Researcher: The target is a DsrE family protein from bacteria, and the binder is a nanobody.
Target sequence: MPQFDRRAFLGTMALAGAAPIAATSAHAAVQSLQLADIKKEADTACVYHVDYGDHARFAQTLNNINNHYASYGADPFALQIVMVAHAGGIKFFLDNLNGTMWEKETLDPTLNEKIAALAKNGLKVYLCAYTFERNHVPKEKARDEAFIAFVPSGIATAGALQGKGFGYLKVG
Starting nanobody sequence: QVQLQESGGGLVQPGGSLRLSCAASGSVSGISKMGWYRQPPGKQREWVATIASDGTTFYADSVKGRFAISRDNAKNTVYLQMNDLKPEDTAVYYCNAKKDGTRSWGQGTQVTVSS

Here is the predicted structure of the unmutated complex.
């Protein structure tokens, strides 16, 4: 039963004798979503648009998102935040920059910790698949995190989410 | 319209446990989140815990590590397991559900933590 399924831990209870708990494969790749998969699920919803690769600007964006959650008591019924990243913004969500146009840059590992902390408040990150394709960045380089997913086009997603009642924010 | 019915409240000693239930009925298809709020005596209602439709759970800092939210989709029921209860957990606990941008609330169940 070599199927990929995040819920596929199954005890074998009908077999004779004691059987060990069989482990199944973990989720192997970042999921791809369509716009229809993204819904407004809180009283207030916002999309943060990240198309920049500047480290200081991205760090400020994370600080602003943190303050944003704090203003709503980190209540996921009250506030939903998503981030759409494309262009230079995708680099902050790669395992490493080797083999990319950014390979001579160094990512600040403390940003990964800040992103993960925001994900615990409900942050979802949507990466533009077209940006990966156009810049010859393999999708496998995206960090394999449950809060990260691909969308076909970052800018189209950011635009369409506003029609679904997401407020638009771009830091800087 | 979604209707919510809480149960499982009561009087418990400090350090004790209770399990709250919230059964959803009516037009339950499309509920995106369910969760718990509480209103302590003389204070504003405050958020406690949430479970999203994909199973992701969220907790207020004051209950993290002591409370666990879970869901039984077959029964359209959400549970709040409350362990290591403290006097400050005394409140009316309200179930909340979010569907199509609209919140639904239960009538509340009293939890009292006192020796």
């Amino acid at each position: 039963m070599p199927q990929f399924d995040r819920r596929a831990f199954l005890g074998t209870m009908a077999l004779a004798g004691a059987a060990p708990i069989a482990a199944t494969s973990a989720h192997a790749a970042v999921q791809s979503l369509q716009l229809a998969d993204i819904k407004k699920e809180a009283d207030t919803a916002c999309v943060y648009h990240v198309d920049y690769g500047d480290h200081a600007r991205f760090a400020q964006t994370l600080n602003n998102i943190n303050n944003h959650y704090a203003s709503y008591g980190a209540d996921p019924f009250a506030l939903q935040i998503v981030m759409v990243a494309h262009a230079g913004g995708i680099k902050f969500f790669l395992d490493n920059l080797n083999g990319t146009m950014w390979e001579k840059e160094t990512l600040d590992p403390t940003l990964n910790e800040k992103i993960a902390a925001l994900a615990k408040n409900g942050l979802k990150v949507y990466l533009c698949a077209y940006t990966f394709e156009r810049n010859h960045v393999p999708k496998e380089k995206a960090r394999d995190e449950a809060f990260i997913a691909f969308v076909p086009s970052g800018i189209a997603t950011a635009g369409a989410l506003q029609g679904k009642g997401f407020g638009y924010l771009k830091v800087g | 319209q979604v209707q919510l019915q809480e149960s499982g409240g009561g009087l418990v000693q400090p350090g004790g446990s209770l399990r709250l239930s919230c059964a959803a009925s009516g037009s339950v298809s499309g509920i995106s989140k369910m969760g718990w709020y509480r209103q302590p005596p003389g204070k504003q209602r405050e958020w406690v815990a949430t479970i999203a439709s994909d199973g992701t759970t969220f907790y207020a800092d004051s209950v993290k590590g002591r409370f666990a939210i879970s869901r039984d989709n077959a029964k359209n029921t959400v549970y709040l397991q409350m362990n290591d209860l403290k006097p400050e957990d005394t409140a009316v606990y309200y179930c909340n559900a979010k569907k199509d941008g609209t919140r639904s609330w239960g009538q509340g169940t009293q939890v009292t933590v006192s020796s």
Everything said here about structure or binding comes from computed models, not from measurements. Counting residues sequentially along each chain, take a first mutant with two substitutions: tyrosine in place of Lys33 in CDR1, and leucine in place of Phe58 in CDR2. Is there any binding penalty?

Modeller: In the parent sequence, Lys33 forms a salt bridge with the target's Glu41, hydrogen-bonds to that residue's backbone, and rests against the target's Pro76 and Phe77. Phe58 lies against the target's Pro76, Asn121 and Gly122. Yes, a penalty is predicted, and the parent sequence stays as it is. Tyr33 still touches Glu41 and Phe77, and Leu58 keeps all three of its neighbours. New hydrogen bonds even appear from the binder's Ser53 to Glu41 and from its Thr56 to the target's Lys124. A likely reason is that tyrosine has no positive charge to pair with Glu41, though the two substitutions can't be separated.

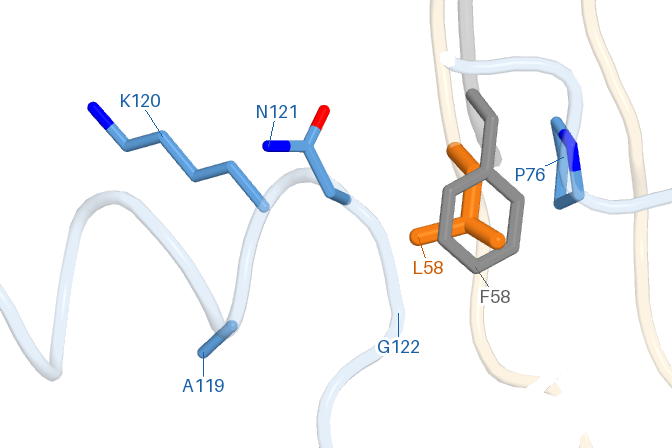
Leucine in place of Phe58, with the old side chain in gray, the new one in orange and the target's Pro76, Ala119, Lys120, Asn121 and Gly122 in blue. In every panel, a dashed line is a polar contact in that particular model; the discussion ignores those that don't recur across predictions.

Researcher: Next, threonine in place of Phe58, together with proline in place of Arg103 in CDR3. What does Arg103 do beforehand, and how would you characterise the binding outcome?

Modeller: Arg103 makes a salt bridge with the target's Asp43, hydrogen-bonds to the backbone of the target's Phe77 and lies against that residue's ring. Phe58 has the contacts already described. The prediction is severely impaired binding, so neither substitution is kept. The model can't place the mutant reliably on the target, so there are no new contacts to read. Proline is uncharged and can't pair with Asp43, which may account for part of the loss.

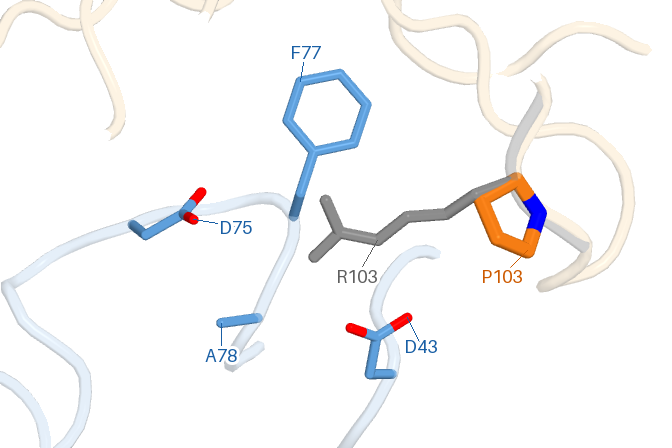
Proline in place of Arg103, laid onto the earlier design's pose, with the target's Asp43, Asp75, Phe77 and Ala78.

Researcher: Now a single substitution, alanine in place of Ser32 in CDR1. Is it harmful or helpful?

Modeller: Ser32 sits against the target's Glu41. Alanine is harmful, apparently, by a plain margin in the predictions, and Ser32 stays. Ala32 has only a marginal contact with Glu41. Alanine is smaller than serine and has no polar group to offer a charged neighbour, which probably explains the loss.

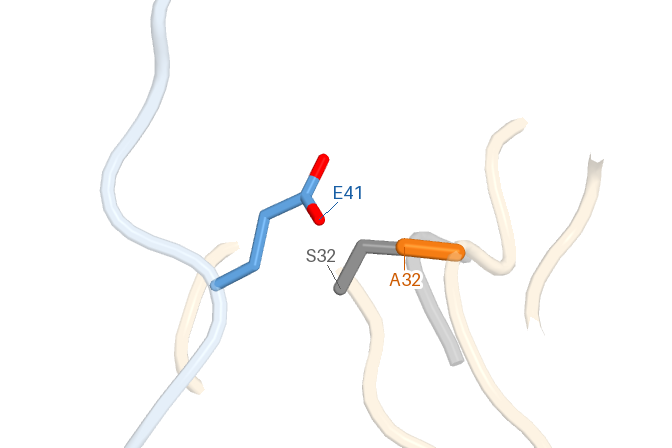
Alanine in place of Ser32, beside the target's Glu41.

Researcher: What about arginine in place of Lys33, with tryptophan in place of Arg103? The first keeps a positive charge and the second removes one. Any binding penalty?

Modeller: The parent sequence still has Lys33 paired with the target's Glu41, and Arg103 paired with Asp43 and resting on Phe77. Yes, a penalty, and a large one by prediction; the parent sequence is unchanged. Neither new side chain is placed with any confidence. Tryptophan is aromatic but uncharged, so losing the pairing with Asp43 is one plausible cause. Whether Arg33 hurts by itself is left open.

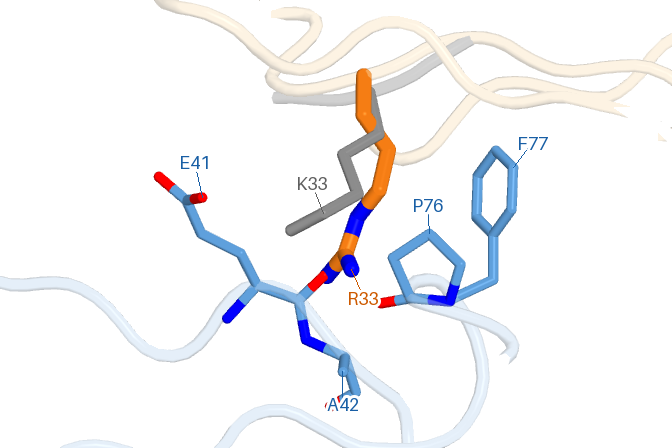
Arginine in place of Lys33, laid onto the earlier design's pose, with the target's Glu41, Ala42, Pro76 and Phe77.

Researcher: Consider two CDR3 substitutions: glycine in place of Ala97 and asparagine in place of Arg103. Ala97 makes only a slight contact with the target's Phe77, while Arg103 holds both Asp43 and Phe77. Characterise the binding outcome.

Modeller: Strongly impaired binding, according to the prediction, so both original residues remain. Once more the model gives no trustworthy placement. Asparagine is polar but carries no charge, so it can't replace the salt bridge to Asp43. Glycine's share in the loss is unknown.

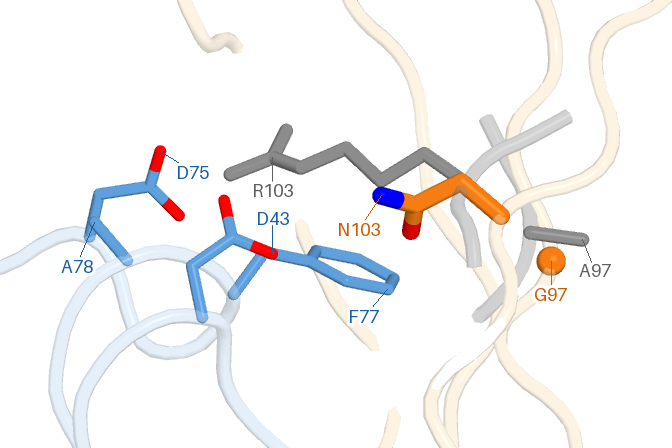
Asparagine in place of Arg103 and glycine in place of Ala97, with the target's Asp43, Asp75, Phe77 and Ala78.

Researcher: Then a mutant that keeps the charge: lysine in place of Arg103, and nothing else. Arg103 has its salt bridge to Asp43, its hydrogen bond to the backbone of Phe77 and its contact with that ring. Harmful or helpful?

Modeller: Harmful, apparently, and by a wide predicted margin; Arg103 stays. Lys103 keeps the salt bridge with the target's Asp43 but loses both the hydrogen bond and the contact with Phe77. Charge alone therefore seems insufficient here. Arginine's larger, flat charged group can pair and stack at once, which lysine's can't do as well.

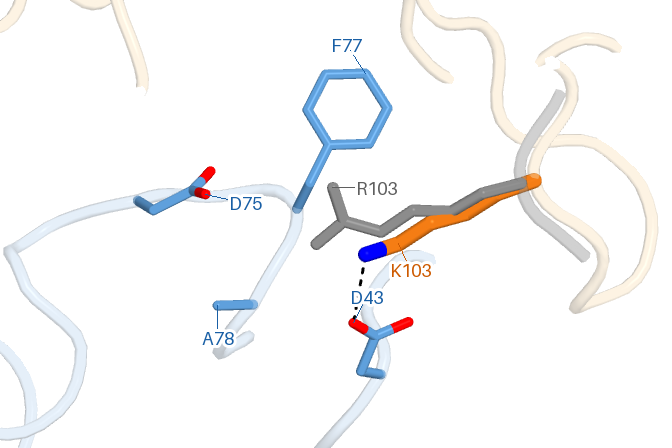
Lysine in place of Arg103, with the target's Asp43, Asp75, Phe77 and Ala78.

Researcher: Moving to CDR2, put valine in place of Thr50 and valine in place of Phe58. Thr50 rests against the target's Pro76 and Phe77, and Phe58 against Pro76, Asn121 and Gly122. Any binding penalty from the pair?

Modeller: None; it's a bonus, by prediction. The parent sequence now carries Val50 and Val58. Val50 keeps both of its neighbours, while Val58 gives up Gly122. The nanobody also settles differently: Lys33 trades its salt bridge with Glu41 for plain contact and now hydrogen-bonds to the backbone of Pro76, and Trp47 gains a hydrogen bond to the backbone of the target's Gly73. Valine's nonpolar side chain suits Pro76 and Phe77, but the gain can't be assigned to either substitution.

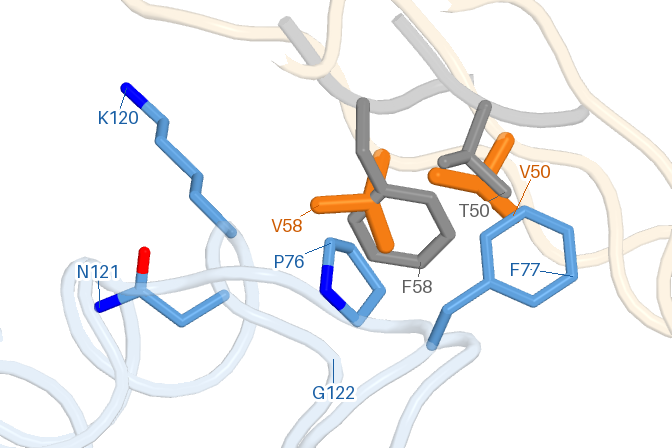
Valine in place of Phe58 and of Thr50, with the target's Pro76, Phe77, Lys120, Asn121 and Gly122.

Researcher: One mutant helps separate them: phenylalanine in place of Val58, leaving Val50 alone. Val58 touches the target's Pro76 and Asn121. Characterise the binding outcome.

Modeller: Impaired binding, in the prediction, so Val58 stays. Phe58 recovers the contact with Gly122, yet Ser53 loses its backbone hydrogen bond to Glu41 and Thr56 loses its hydrogen bond to Lys124. The bulkier ring may disturb these CDR2 neighbours. With Val50 present, then, valine is favored over phenylalanine at 58 in this background.

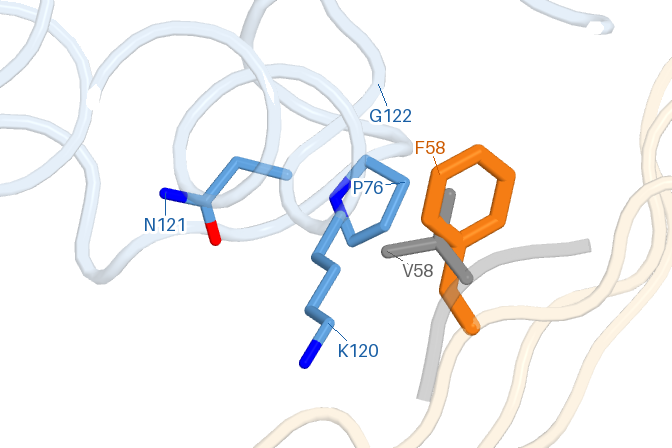
Phenylalanine in place of Val58, with the target's Pro76, Lys120, Asn121 and Gly122.

Researcher: And a smaller side chain, alanine in place of Val58? Is it harmful or helpful, given that valine reaches Pro76 and Asn121?

Modeller: Harmful, apparently, with a large predicted loss; Val58 is retained. Ala58 has no lasting contact with the target, and the nanobody shifts on the surface. Ser53 loses its hydrogen bonds to Glu41 and Asp54 its salt bridge with Lys124, although Lys33 regains a hydrogen bond to the backbone of Glu41. Alanine is probably too small to fill this site.

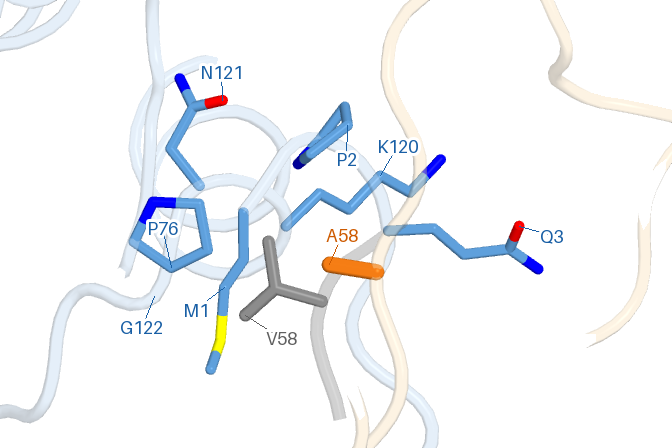
Alanine in place of Val58, with the target's Met1, Pro2, Gln3, Pro76, Lys120, Asn121 and Gly122.

Researcher: In CDR3, try methionine in place of Lys98. The lysine forms a salt bridge with the target's Asp43 and lies along Glu41, Ala42 and Phe77. Does losing its charge bring any binding penalty?

Modeller: None; a bonus is predicted instead, and Met98 joins the parent sequence. It keeps the contacts with Glu41, Ala42 and Phe77 and gives up only the salt bridge. Lys33 gains two hydrogen bonds to Glu41, one from its own backbone and one from its side chain to the target's backbone. Methionine's long nonpolar side chain probably suits Ala42 and Phe77, while Arg103 still pairs with Asp43.

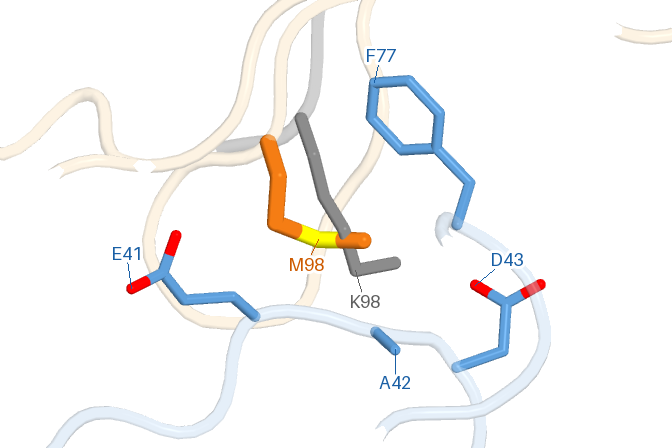
Methionine in place of Lys98, with the target's Glu41, Ala42, Asp43 and Phe77.

Researcher: Two CDR2 substitutions now: alanine in place of Ser53, and phenylalanine in place of Val58. Ser53 hydrogen-bonds to the target's Glu41 through both backbone and side chain; Val58 touches Pro76 and Asn121. Characterise the binding outcome.

Modeller: Improved binding, by prediction, so Ala53 and Phe58 are both carried forward. Ala53 makes no steady contact, but Phe58 reaches Pro76, Lys120, Asn121 and Gly122. Thr56 loses its contacts with Lys124, and Lys33 loses its backbone hydrogen bond to Glu41. The broad aromatic ring may offset those losses. Yet phenylalanine at 58 scores no gain when Ser53 and Lys98 are present, so the background matters, and the contacts don't fully explain why.

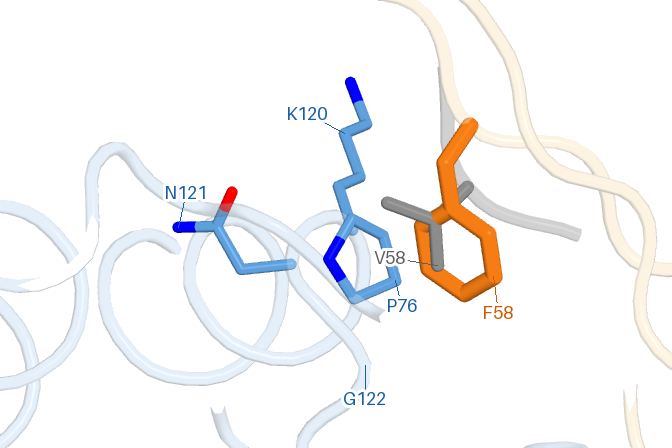
Phenylalanine in place of Val58, with the target's Pro76, Lys120, Asn121 and Gly122.

Researcher: From that parent sequence, take leucine in place of Phe58 with glycine in place of Arg103. The arginine now pairs with Asp43 and rests on Phe77. Harmful or helpful?

Modeller: Harmful, apparently, and the predicted loss is large; both residues stay as they were. Leu58 touches only Pro76, and Gly103 nothing consistently. Trp47 also loses its hydrogen bond to Gly73, while Thr56 regains one to Lys124. Glycine has no side chain with which to reach Asp43 or Phe77, a likely contributor, though leucine's share isn't isolated.

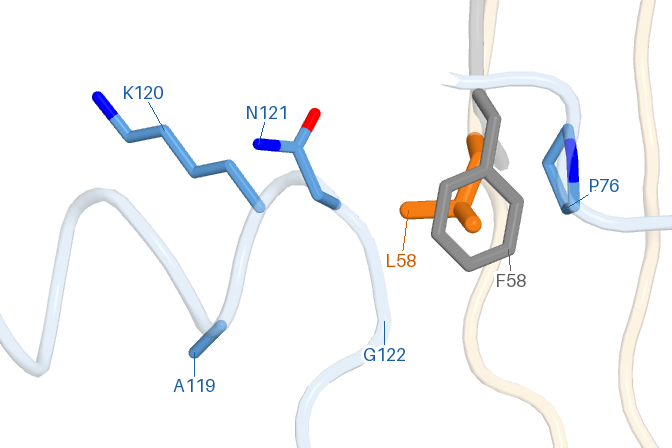
Leucine in place of Phe58, with the target's Pro76, Ala119, Lys120, Asn121 and Gly122.

Researcher: Next, histidine in place of Ser32 and asparagine in place of Phe58. Ser32 lies against Glu41, and Phe58 spans Pro76, Lys120, Asn121 and Gly122. Any binding penalty?

Modeller: Yes, a plain penalty in the prediction, so neither is adopted. His32 touches the target's Lys39 as well as Glu41. Asn58 exchanges all of phenylalanine's packing for one hydrogen bond to the backbone of Lys120, and the nanobody moves. Arg103 gains a hydrogen bond to the backbone of Phe77, which evidently doesn't compensate. Asparagine is small and polar, a poor stand-in for an aromatic ring, but histidine may contribute too.

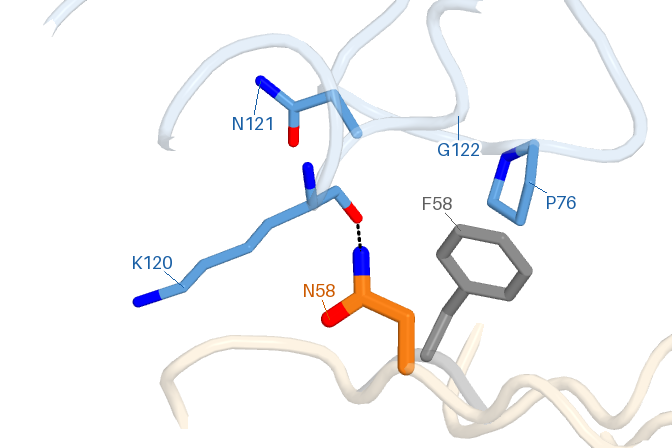
Asparagine in place of Phe58, with the target's Pro76, Lys120, Asn121 and Gly122.

Researcher: Consider phenylalanine in place of Ser29 in CDR1, with threonine in place of Val50. Ser29 has no steady contact with the target; Val50 rests on Pro76 and Phe77. Characterise the binding outcome.

Modeller: Essentially unchanged binding, as predicted, and the parent sequence keeps Ser29 and Val50. Phe29 also finds no steady contact, and Thr50 holds the same two neighbours as valine. Lys33 rearranges around Glu41 and Pro76, and Tyr37 loses its packing against Asp75. Threonine and valine are similar in size, which may be why the exchange matters so little, unless two opposite effects cancel.

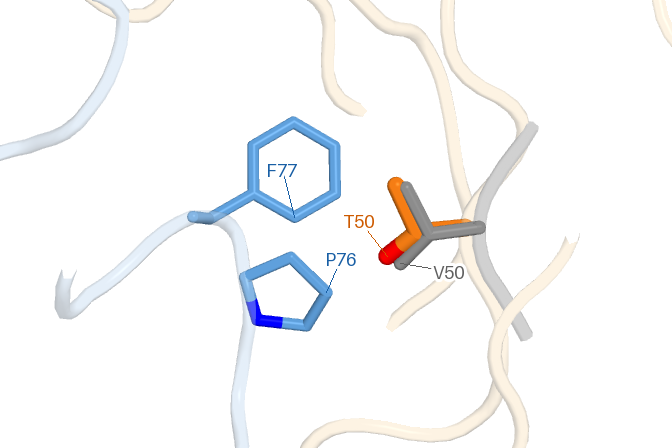
Threonine in place of Val50, with the target's Pro76 and Phe77.

Researcher: And serine in place of Val50, with lysine in place of Arg103? Valine has its two contacts, and arginine its salt bridge to Asp43 and its place on Phe77. Harmful or helpful?

Modeller: Harmful, apparently, by a large predicted margin, so neither is carried forward. Ser50 touches only Phe77. Lys103 keeps the salt bridge and touches both Asp43 and Phe77, and Lys33 even recovers its salt bridge with Glu41, but the nanobody sits differently and Trp47 loses its hydrogen bond to Gly73. Lysine at 103 is predicted to be very costly on its own in the earlier background, so it's a likely contributor here; serine's smaller side chain may add to the loss.

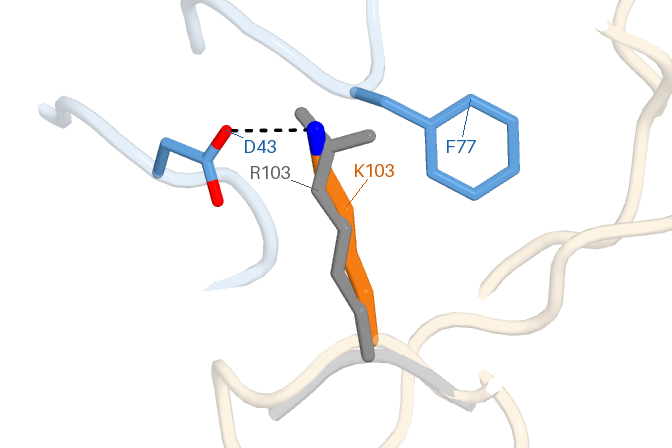
Lysine in place of Arg103, with the old binder laid onto the new pose, beside the target's Asp43 and Phe77.

Researcher: Which sequence comes out best overall?

Modeller: The mutant that brought in Ala53 and Phe58. Relative to the start it carries valine in place of Thr50, alanine in place of Ser53 and methionine in place of Lys98, with the original Phe58 restored. It is predicted to bind far better than the start.
Best nanobody sequence: QVQLQESGGGLVQPGGSLRLSCAASGSVSGISKMGWYRQPPGKQREWVAVIAADGTTFYADSVKGRFAISRDNAKNTVYLQMNDLKPEDTAVYYCNAMKDGTRSWGQGTQVTVSS

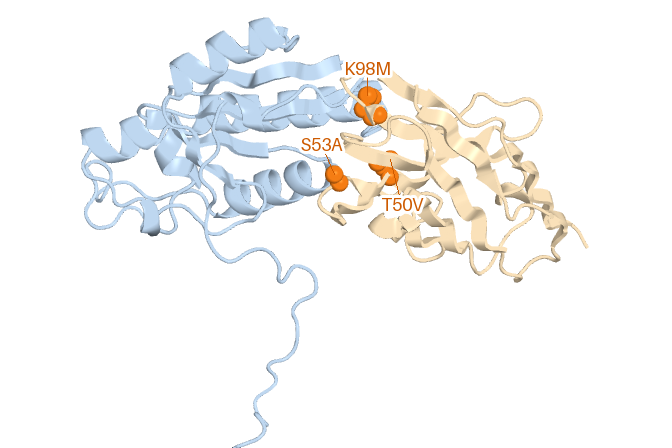
The whole final complex, with the target in pale blue, the binder in pale orange and the side chains that differ from the start as orange spheres.

Researcher: So what does this target want from a binder?

Modeller: Above all, the predictions favor arginine at 103, facing Asp43 and Phe77. Every replacement there goes with a large loss, and lysine alone shows that charge isn't enough. At 98, a long nonpolar side chain such as methionine is favored over lysine beside Ala42 and Phe77.

Position 58 needs bulk against Pro76 and Asn121. Alanine is clearly too small; valine or phenylalanine can serve, depending on the background, with phenylalanine present in the best design. Threonine, leucine and asparagine appear only in losing pairs, so their own effects are less certain. At 50, valine or threonine seems acceptable against Pro76 and Phe77, while serine is doubtful.

Near Glu41, the predictions favor keeping Ser32 over alanine. Lys33 is worth keeping too, though tyrosine and arginine were only seen alongside other substitutions. Ser53's hydrogen bonds look dispensable in the final background. Tyr37, Trp47, Asp54 and Asn96 also touch the target in the final model, but with no substitutions tried there, their importance remains open.